Mutational analysis of a nanobody designed against a peptidase domain protein

The target was the Peptidase S24/S26A/S26B/S26C domain-containing protein of Aurantimonas sp. 22II-16-19i.

Target sequence: MGYLADGSIVLYSDRHALPLPDMIGQVIVVGLYDGQVLLKRLLRGSEPGLFDLESINGPTLSDRRVEWFSHVDFIIPPWRASQMRLP

Starting nanobody, numbered sequentially like the target: QVKLEESGGGLVQAGGSLRLSCAASERSASRHPMAWFRQAPGAEREFVAVINSDGDSTYYADSVKGRFTISRDNAKVTVYLQMNNLKREDTAVYFCAVLKLDDTPGYLIARIYWGQGTQVTVSS

Structure prediction before any mutation:
Amino acid sequence: MGYLADGSIVLYSDRHALPLPDMIGQVIVVGLYDGQVLLKRLLRGSEPGLFDLESINGPTLSDRRVEWFSHVDFIIPPWRASQMRLP
Amino acid sequence: QVKLEESGGGLVQAGGSLRLSCAASERSASRHPMAWFRQAPGAEREFVAVINSDGDSTYYADSVKGRFTISRDNAKVTVYLQMNNLKREDTAVYFCAVLKLDDTPGYLIARIYWGQGTQVTVSS
């Protein structure tokens, strides 16, 4: 997963309570315990069970606990995003 | 969870037509975009077409543009795929999907809910 155009819709299907081995170093979808759903590059944090969540266009979130992990399955181009959102 | 049931697949000669249907078990599916994907033997699942919740905006993969038409009937919570001028390359299992946007404001992330698929086989 490389550069993502503004307004693209990232699609995922499976939520895993633990990261799959091939997710480390990749851009994935994560769910945090506060309900946020984010697209981040997943890195190991300073201790087991903690993760660094690296932004493409922003600061890295260090040593976070993550509720669930998912691979990105598909990406829809940006001219679709406004038409696919609920009001 | 949304349950999706596809129908209308089968065997058809090249140049022929089929219409696929997919009914959702939950009324709430009518508020989300719905899509068709397909998976040929030995290949990865690929996007075919998507339609927004209101039914007034559609997008198609280049390989099917002009031949396939996606539509929906929100009263029946059903999405359709009209497939015309079918080619051998269209042989695949076709999957219906609901694209449920997460409740978090400002995010462009959606969860896919898949149907079980319906086989389309195009013979020469």

All structures and outcomes were computed predictions, and none was confirmed by experiment.

1. Y59->F left the binder's predicted hold on the target as it was in the starting design, which remained the baseline. Both rings lay against target W79 and R80 from this CDR2 position, so the tyrosine hydroxyl appeared dispensable.

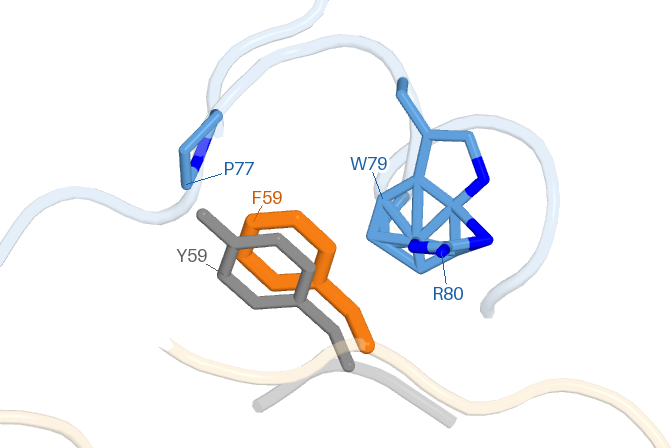
Y59->F beside target P77, W79 and R80, with the old side chain gray, the new one orange and target residues blue. Here and below, any dashes link polar atoms that lie close in one sampled model; some don't hold up in repeat predictions, and the text doesn't count them.

2. Introducing I109->F gave no shift in predicted binding, and the baseline stood. In CDR3, isoleucine had contacted target Y12, V29, V37 and L38. Phenylalanine kept V29, V37 and L38 but exchanged Y12 for V10 and L39, suggesting that this hydrophobic patch accepted either shape.

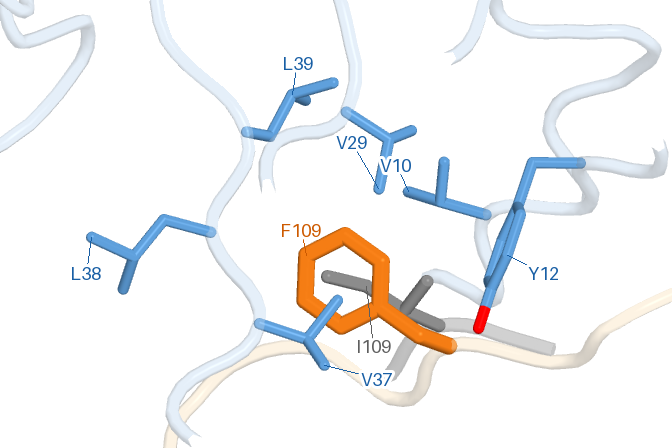
I109->F among target V10, Y12, V29, V37, L38 and L39.

3. I112->Y was expected to make binding neither stronger nor weaker, and was not kept. This CDR3 residue retained its packing against target L11 and F74 and its backbone hydrogen bond with Y12. Tyrosine also reached target Y12 and S13 and hydrogen-bonded to D73, without evident benefit.

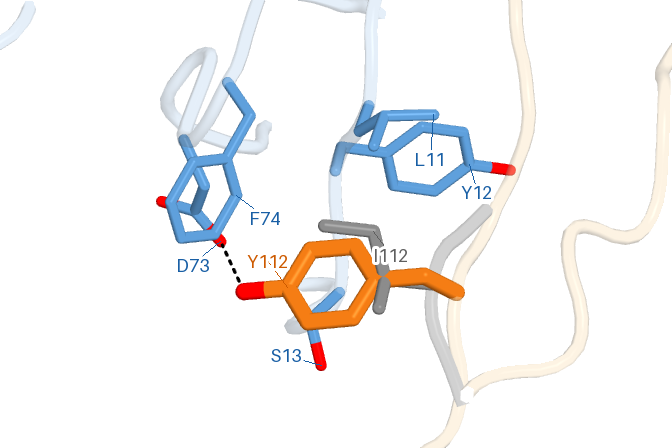
I112->Y with target L11, Y12, S13, D73 and F74.

4. Y107->F with R111->T, both in CDR3, greatly weakened predicted affinity, and the pair was discarded. Y107 had lacked a stable contact, whereas phenylalanine met target L4, A5, S8 and L39. R111 had lain against target Y12 and R15 and hydrogen-bonded to the S13 backbone; threonine offered only a hydrogen bond to Y12. Losing arginine's reach was a plausible cause, although this trial could not separate the mutations.

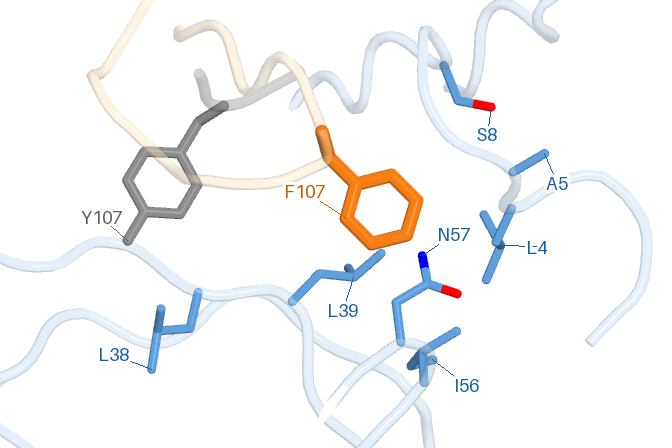
Y107->F with target L4, A5, S8, L38, L39, I56 and N57.

5. L108->I left the modelled hold about equal to that of the baseline, which stayed in place. Both CDR3 residues touched target I9 and shared a backbone hydrogen bond with V10. Isoleucine exchanged contact with target G7 for a backbone bond with S8, while binder D102 lost its hydrogen bond to target Y12 and its contact with V37.

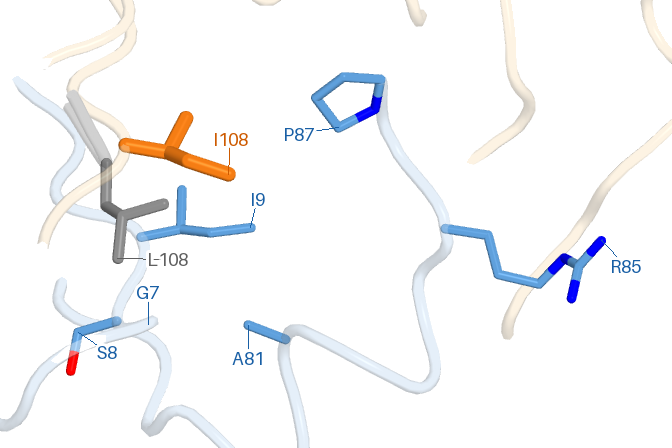
L108->I near target G7, S8, I9, A81, R85 and P87.

6. Y107->L brought no shift in computed binding and was set aside. Tyrosine had found no lasting partner and leucine only grazed target V37, so neither hydrophobic side chain seemed to contribute much.

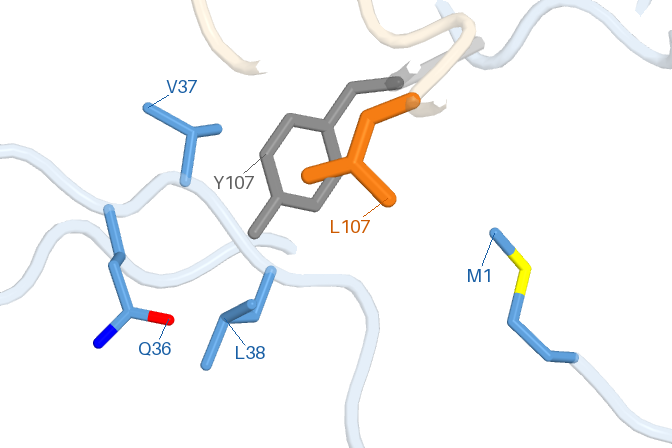
Y107->L near target M1, Q36, V37 and L38.

7. There was reason to expect weaker binding from L99->Y, and it was rejected. The CDR3 leucine had rested on target L11, whereas tyrosine contacted M84 instead, and binder D102 lost its hydrogen bond to target Y12. The larger, more polar ring may have fitted poorly beside L11.

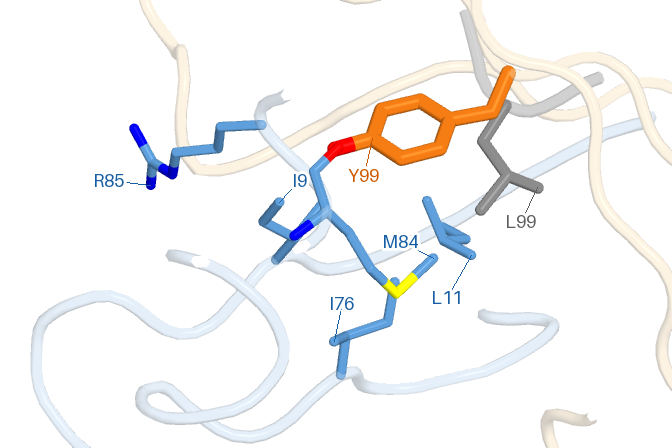
L99->Y among target I9, L11, I76, M84 and R85.

8. A110->L with I112->Y weakened predicted affinity, and neither was retained. In CDR3, leucine preserved alanine's backbone hydrogen bonds with target V10 and Y12 and added packing against I9 and L11. Tyrosine behaved much as in trial 3, with an extra bond to target S13. Since I112->Y alone had been neutral, the cost probably came from the branched leucine or from crowding between the two, both of which touched target L11.

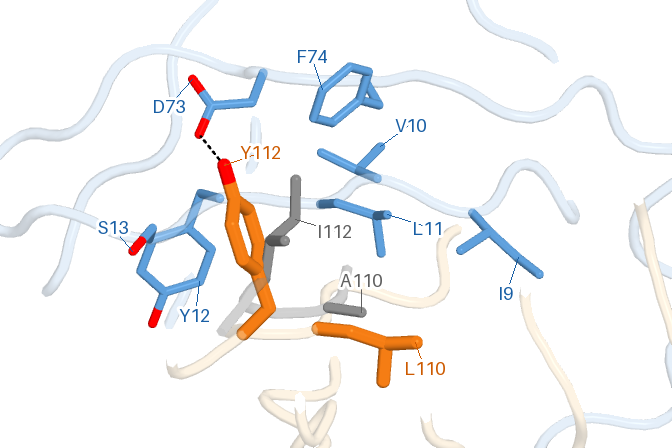
A110->L and I112->Y with target I9, V10, L11, Y12, S13, D73 and F74.

9. D102->S left the predicted hold unchanged, and the baseline was kept. The CDR3 aspartate had formed a salt bridge with target R15, a hydrogen bond to Y12 and a contact with V37; serine made no stable contact. The binder shifted, bringing its F47, S57 and Y59 to target M84, R85 and Q83, respectively, which may have compensated.

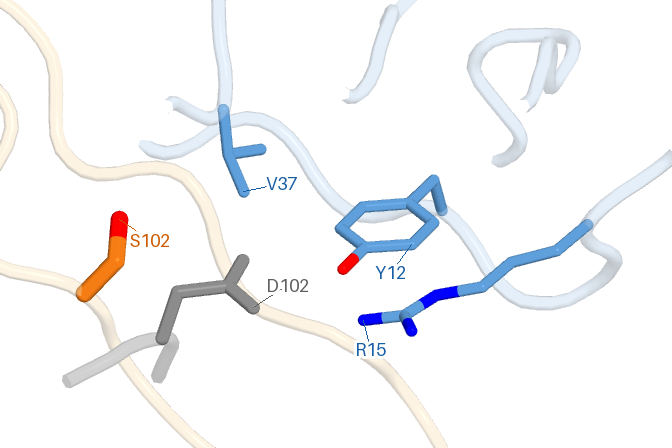
D102->S with target Y12, R15 and V37.

10. Introducing R31->I in CDR1 produced no change in predicted binding, and it was dropped. Neither residue engaged the target consistently. The binder again settled differently, gaining contacts with target M84 and R85 and losing the bond between its D102 and target Y12.

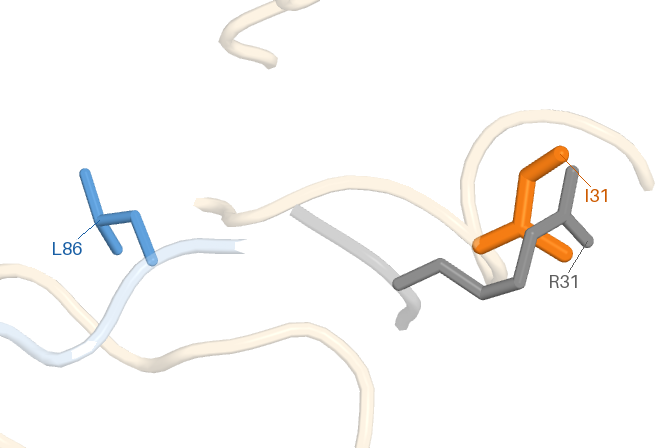
R31->I with target L86.

11. D102->G was expected neither to strengthen nor to weaken binding, so the baseline stood. Like serine, glycine gave up the contacts with target Y12, R15 and V37, and the binder moved against Q83, M84 and R85. The salt bridge therefore appeared to be replaceable.

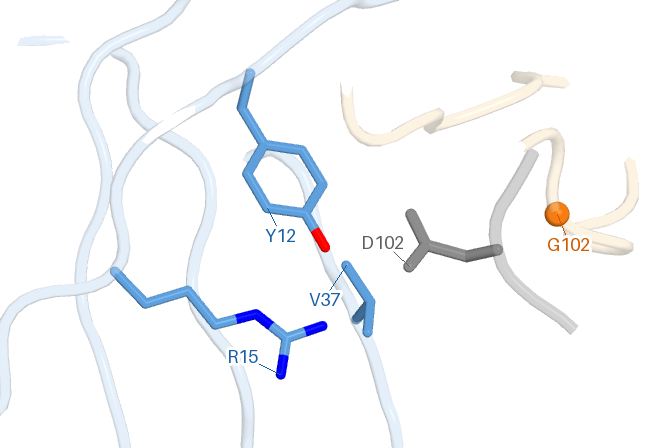
D102->G with target Y12, R15 and V37.

12. Y107->D improved predicted affinity and became the new baseline. Aspartate, replacing a tyrosine with no stable contact, only brushed target L39, which did little to explain the gain. However, binder L101, L108 and I109 newly reached target M84, A81 and L39, respectively. A small charged residue may have let the loop settle better than the hydrophobic ones had.

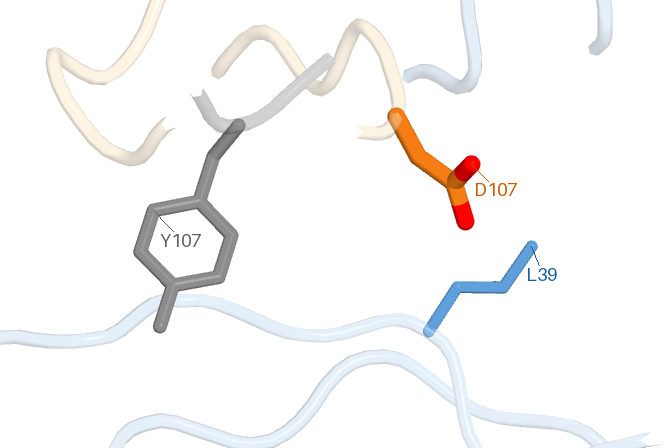
Y107->D near target L39, with the old binder laid onto the new pose.

13. A110->M tightened the predicted hold relative to that baseline and was carried forward. Methionine kept the backbone bonds with target V10 and Y12 and, unlike alanine, packed against I9, L11 and L86. As the binder shifted, its P33 moved from target M84 to L86, and its S57 engaged target R85 and the M84 backbone. Leucine in trial 8 had not reached L86, so methionine's longer, flexible chain may have suited this site better.

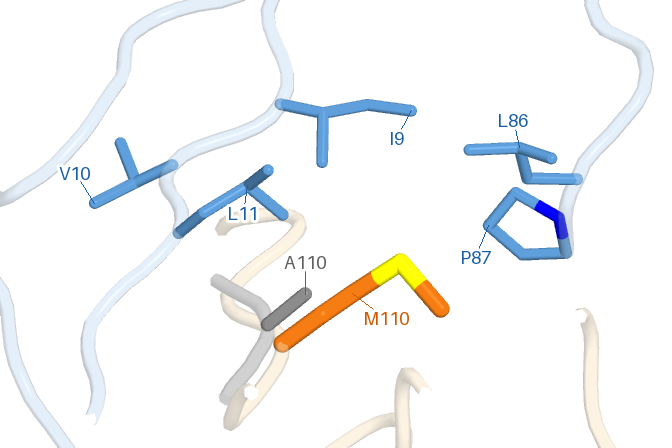
A110->M among target I9, V10, L11, L86 and P87.

14. Introducing Y59->E with I112->L gave a decline in predicted binding, and both were discarded. Y59 had by now hydrogen-bonded to target R80 and lain against R80, Q83 and M84; glutamate formed a salt bridge with R80 but lost Q83. Leucine kept the backbone bond and target L11 and F74, but traded packing on Y12 for S13. Binder S57 also lost contact with target R85. The new salt bridge was evidently insufficient, though neither mutation could be blamed individually.

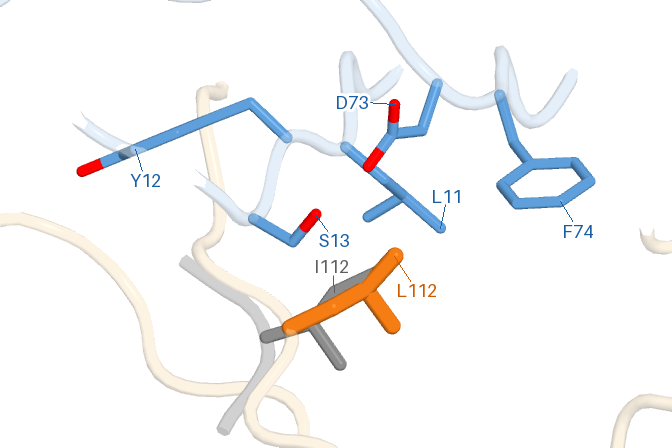
I112->L with target L11, Y12, S13, D73 and F74.

15. There was reason to expect stronger binding from P105->D with L108->I, and the pair joined the baseline. In CDR3, P105 had made no stable contact, whereas aspartate touched target L38. Isoleucine kept target I9 and the V10 backbone bond while exchanging P87 for G7. Binder D103 gained a backbone hydrogen bond with target V37, perhaps because removing proline freed the loop. L108->I had been neutral on an earlier baseline, but P105->D was never tried alone, so the credit remained with the pair.

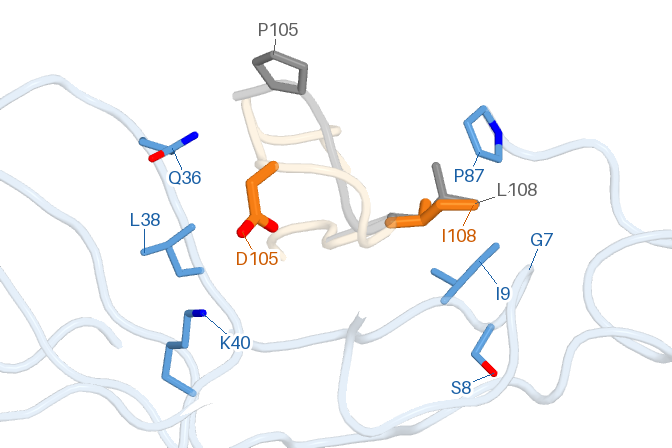
P105->D and L108->I with target G7, S8, I9, Q36, L38, K40 and P87.

16. Y59->S left predicted affinity as it was and was not adopted. Serine still hydrogen-bonded to target R80 and touched R80 and M84, though it no longer reached Q83, and nearby contacts were rearranged. An aromatic ring seemed unnecessary here.

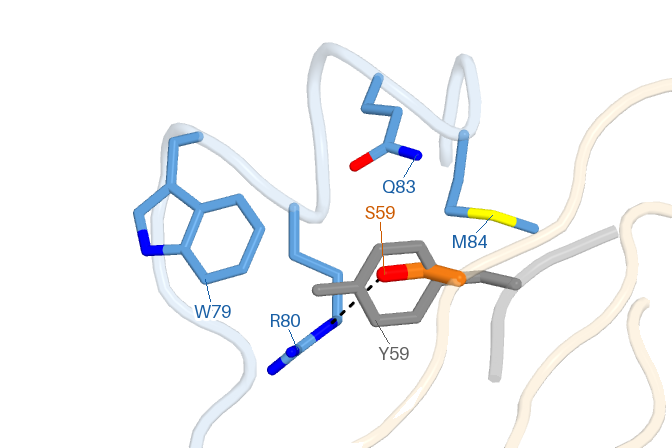
Y59->S with target W79, R80, Q83 and M84.

17. R111->Y left the predicted hold far looser than that of the baseline, and was rejected. Arginine's contacts with target Y12, R15 and the S13 backbone disappeared, and tyrosine merely grazed S82. The binder was displaced and lost packing against target M84 and L86. Together with trial 4, this suggested that arginine anchored the loop despite the like charge of nearby target R15.

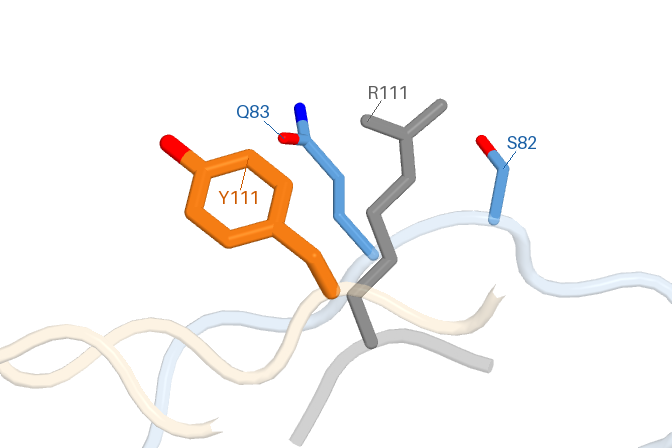
R111->Y near target S82 and Q83, with the old binder laid onto the new pose.

The best design overall came from trial 15 and carried P105->D, Y107->D, L108->I and A110->M. It was predicted to bind far better than the starting nanobody, with a confidently modelled interface.

Final sequence: QVKLEESGGGLVQAGGSLRLSCAASERSASRHPMAWFRQAPGAEREFVAVINSDGDSTYYADSVKGRFTISRDNAKVTVYLQMNNLKREDTAVYFCAVLKLDDTDGDIIMRIYWGQGTQVTVSS

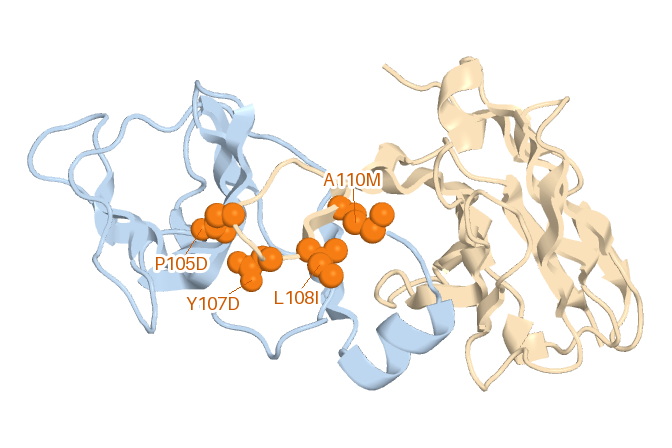
The final complex, with the target pale blue, the binder pale orange and side chains that differ from the start as orange spheres.

The predictions favored a binder whose CDR3 residues 108 to 112 paired, backbone to backbone, with target V10 and Y12. Along this stretch they favored an aliphatic residue at 108 against target I9, isoleucine or phenylalanine at 109 against V29, V37 and L38, and methionine at 110 reaching I9, L11 and L86. Arginine was preferred at 111, beside target Y12, S13 and R15, and isoleucine or tyrosine served at 112, against L11 and F74. Earlier in the loop, aspartate was favored at 107 and, together with binder I108, at 105.

Around this core, binder F37 and W114 covered target F74, while binder P33, F47 and CDR2 met the target surface from R80 to L86. Binder positions 31, 59 and 102 tolerated the single mutations tried. The predictions argued most strongly against replacing binder R111, and also against tyrosine at 99 and the pairs A110->L with I112->Y and Y59->E with I112->L.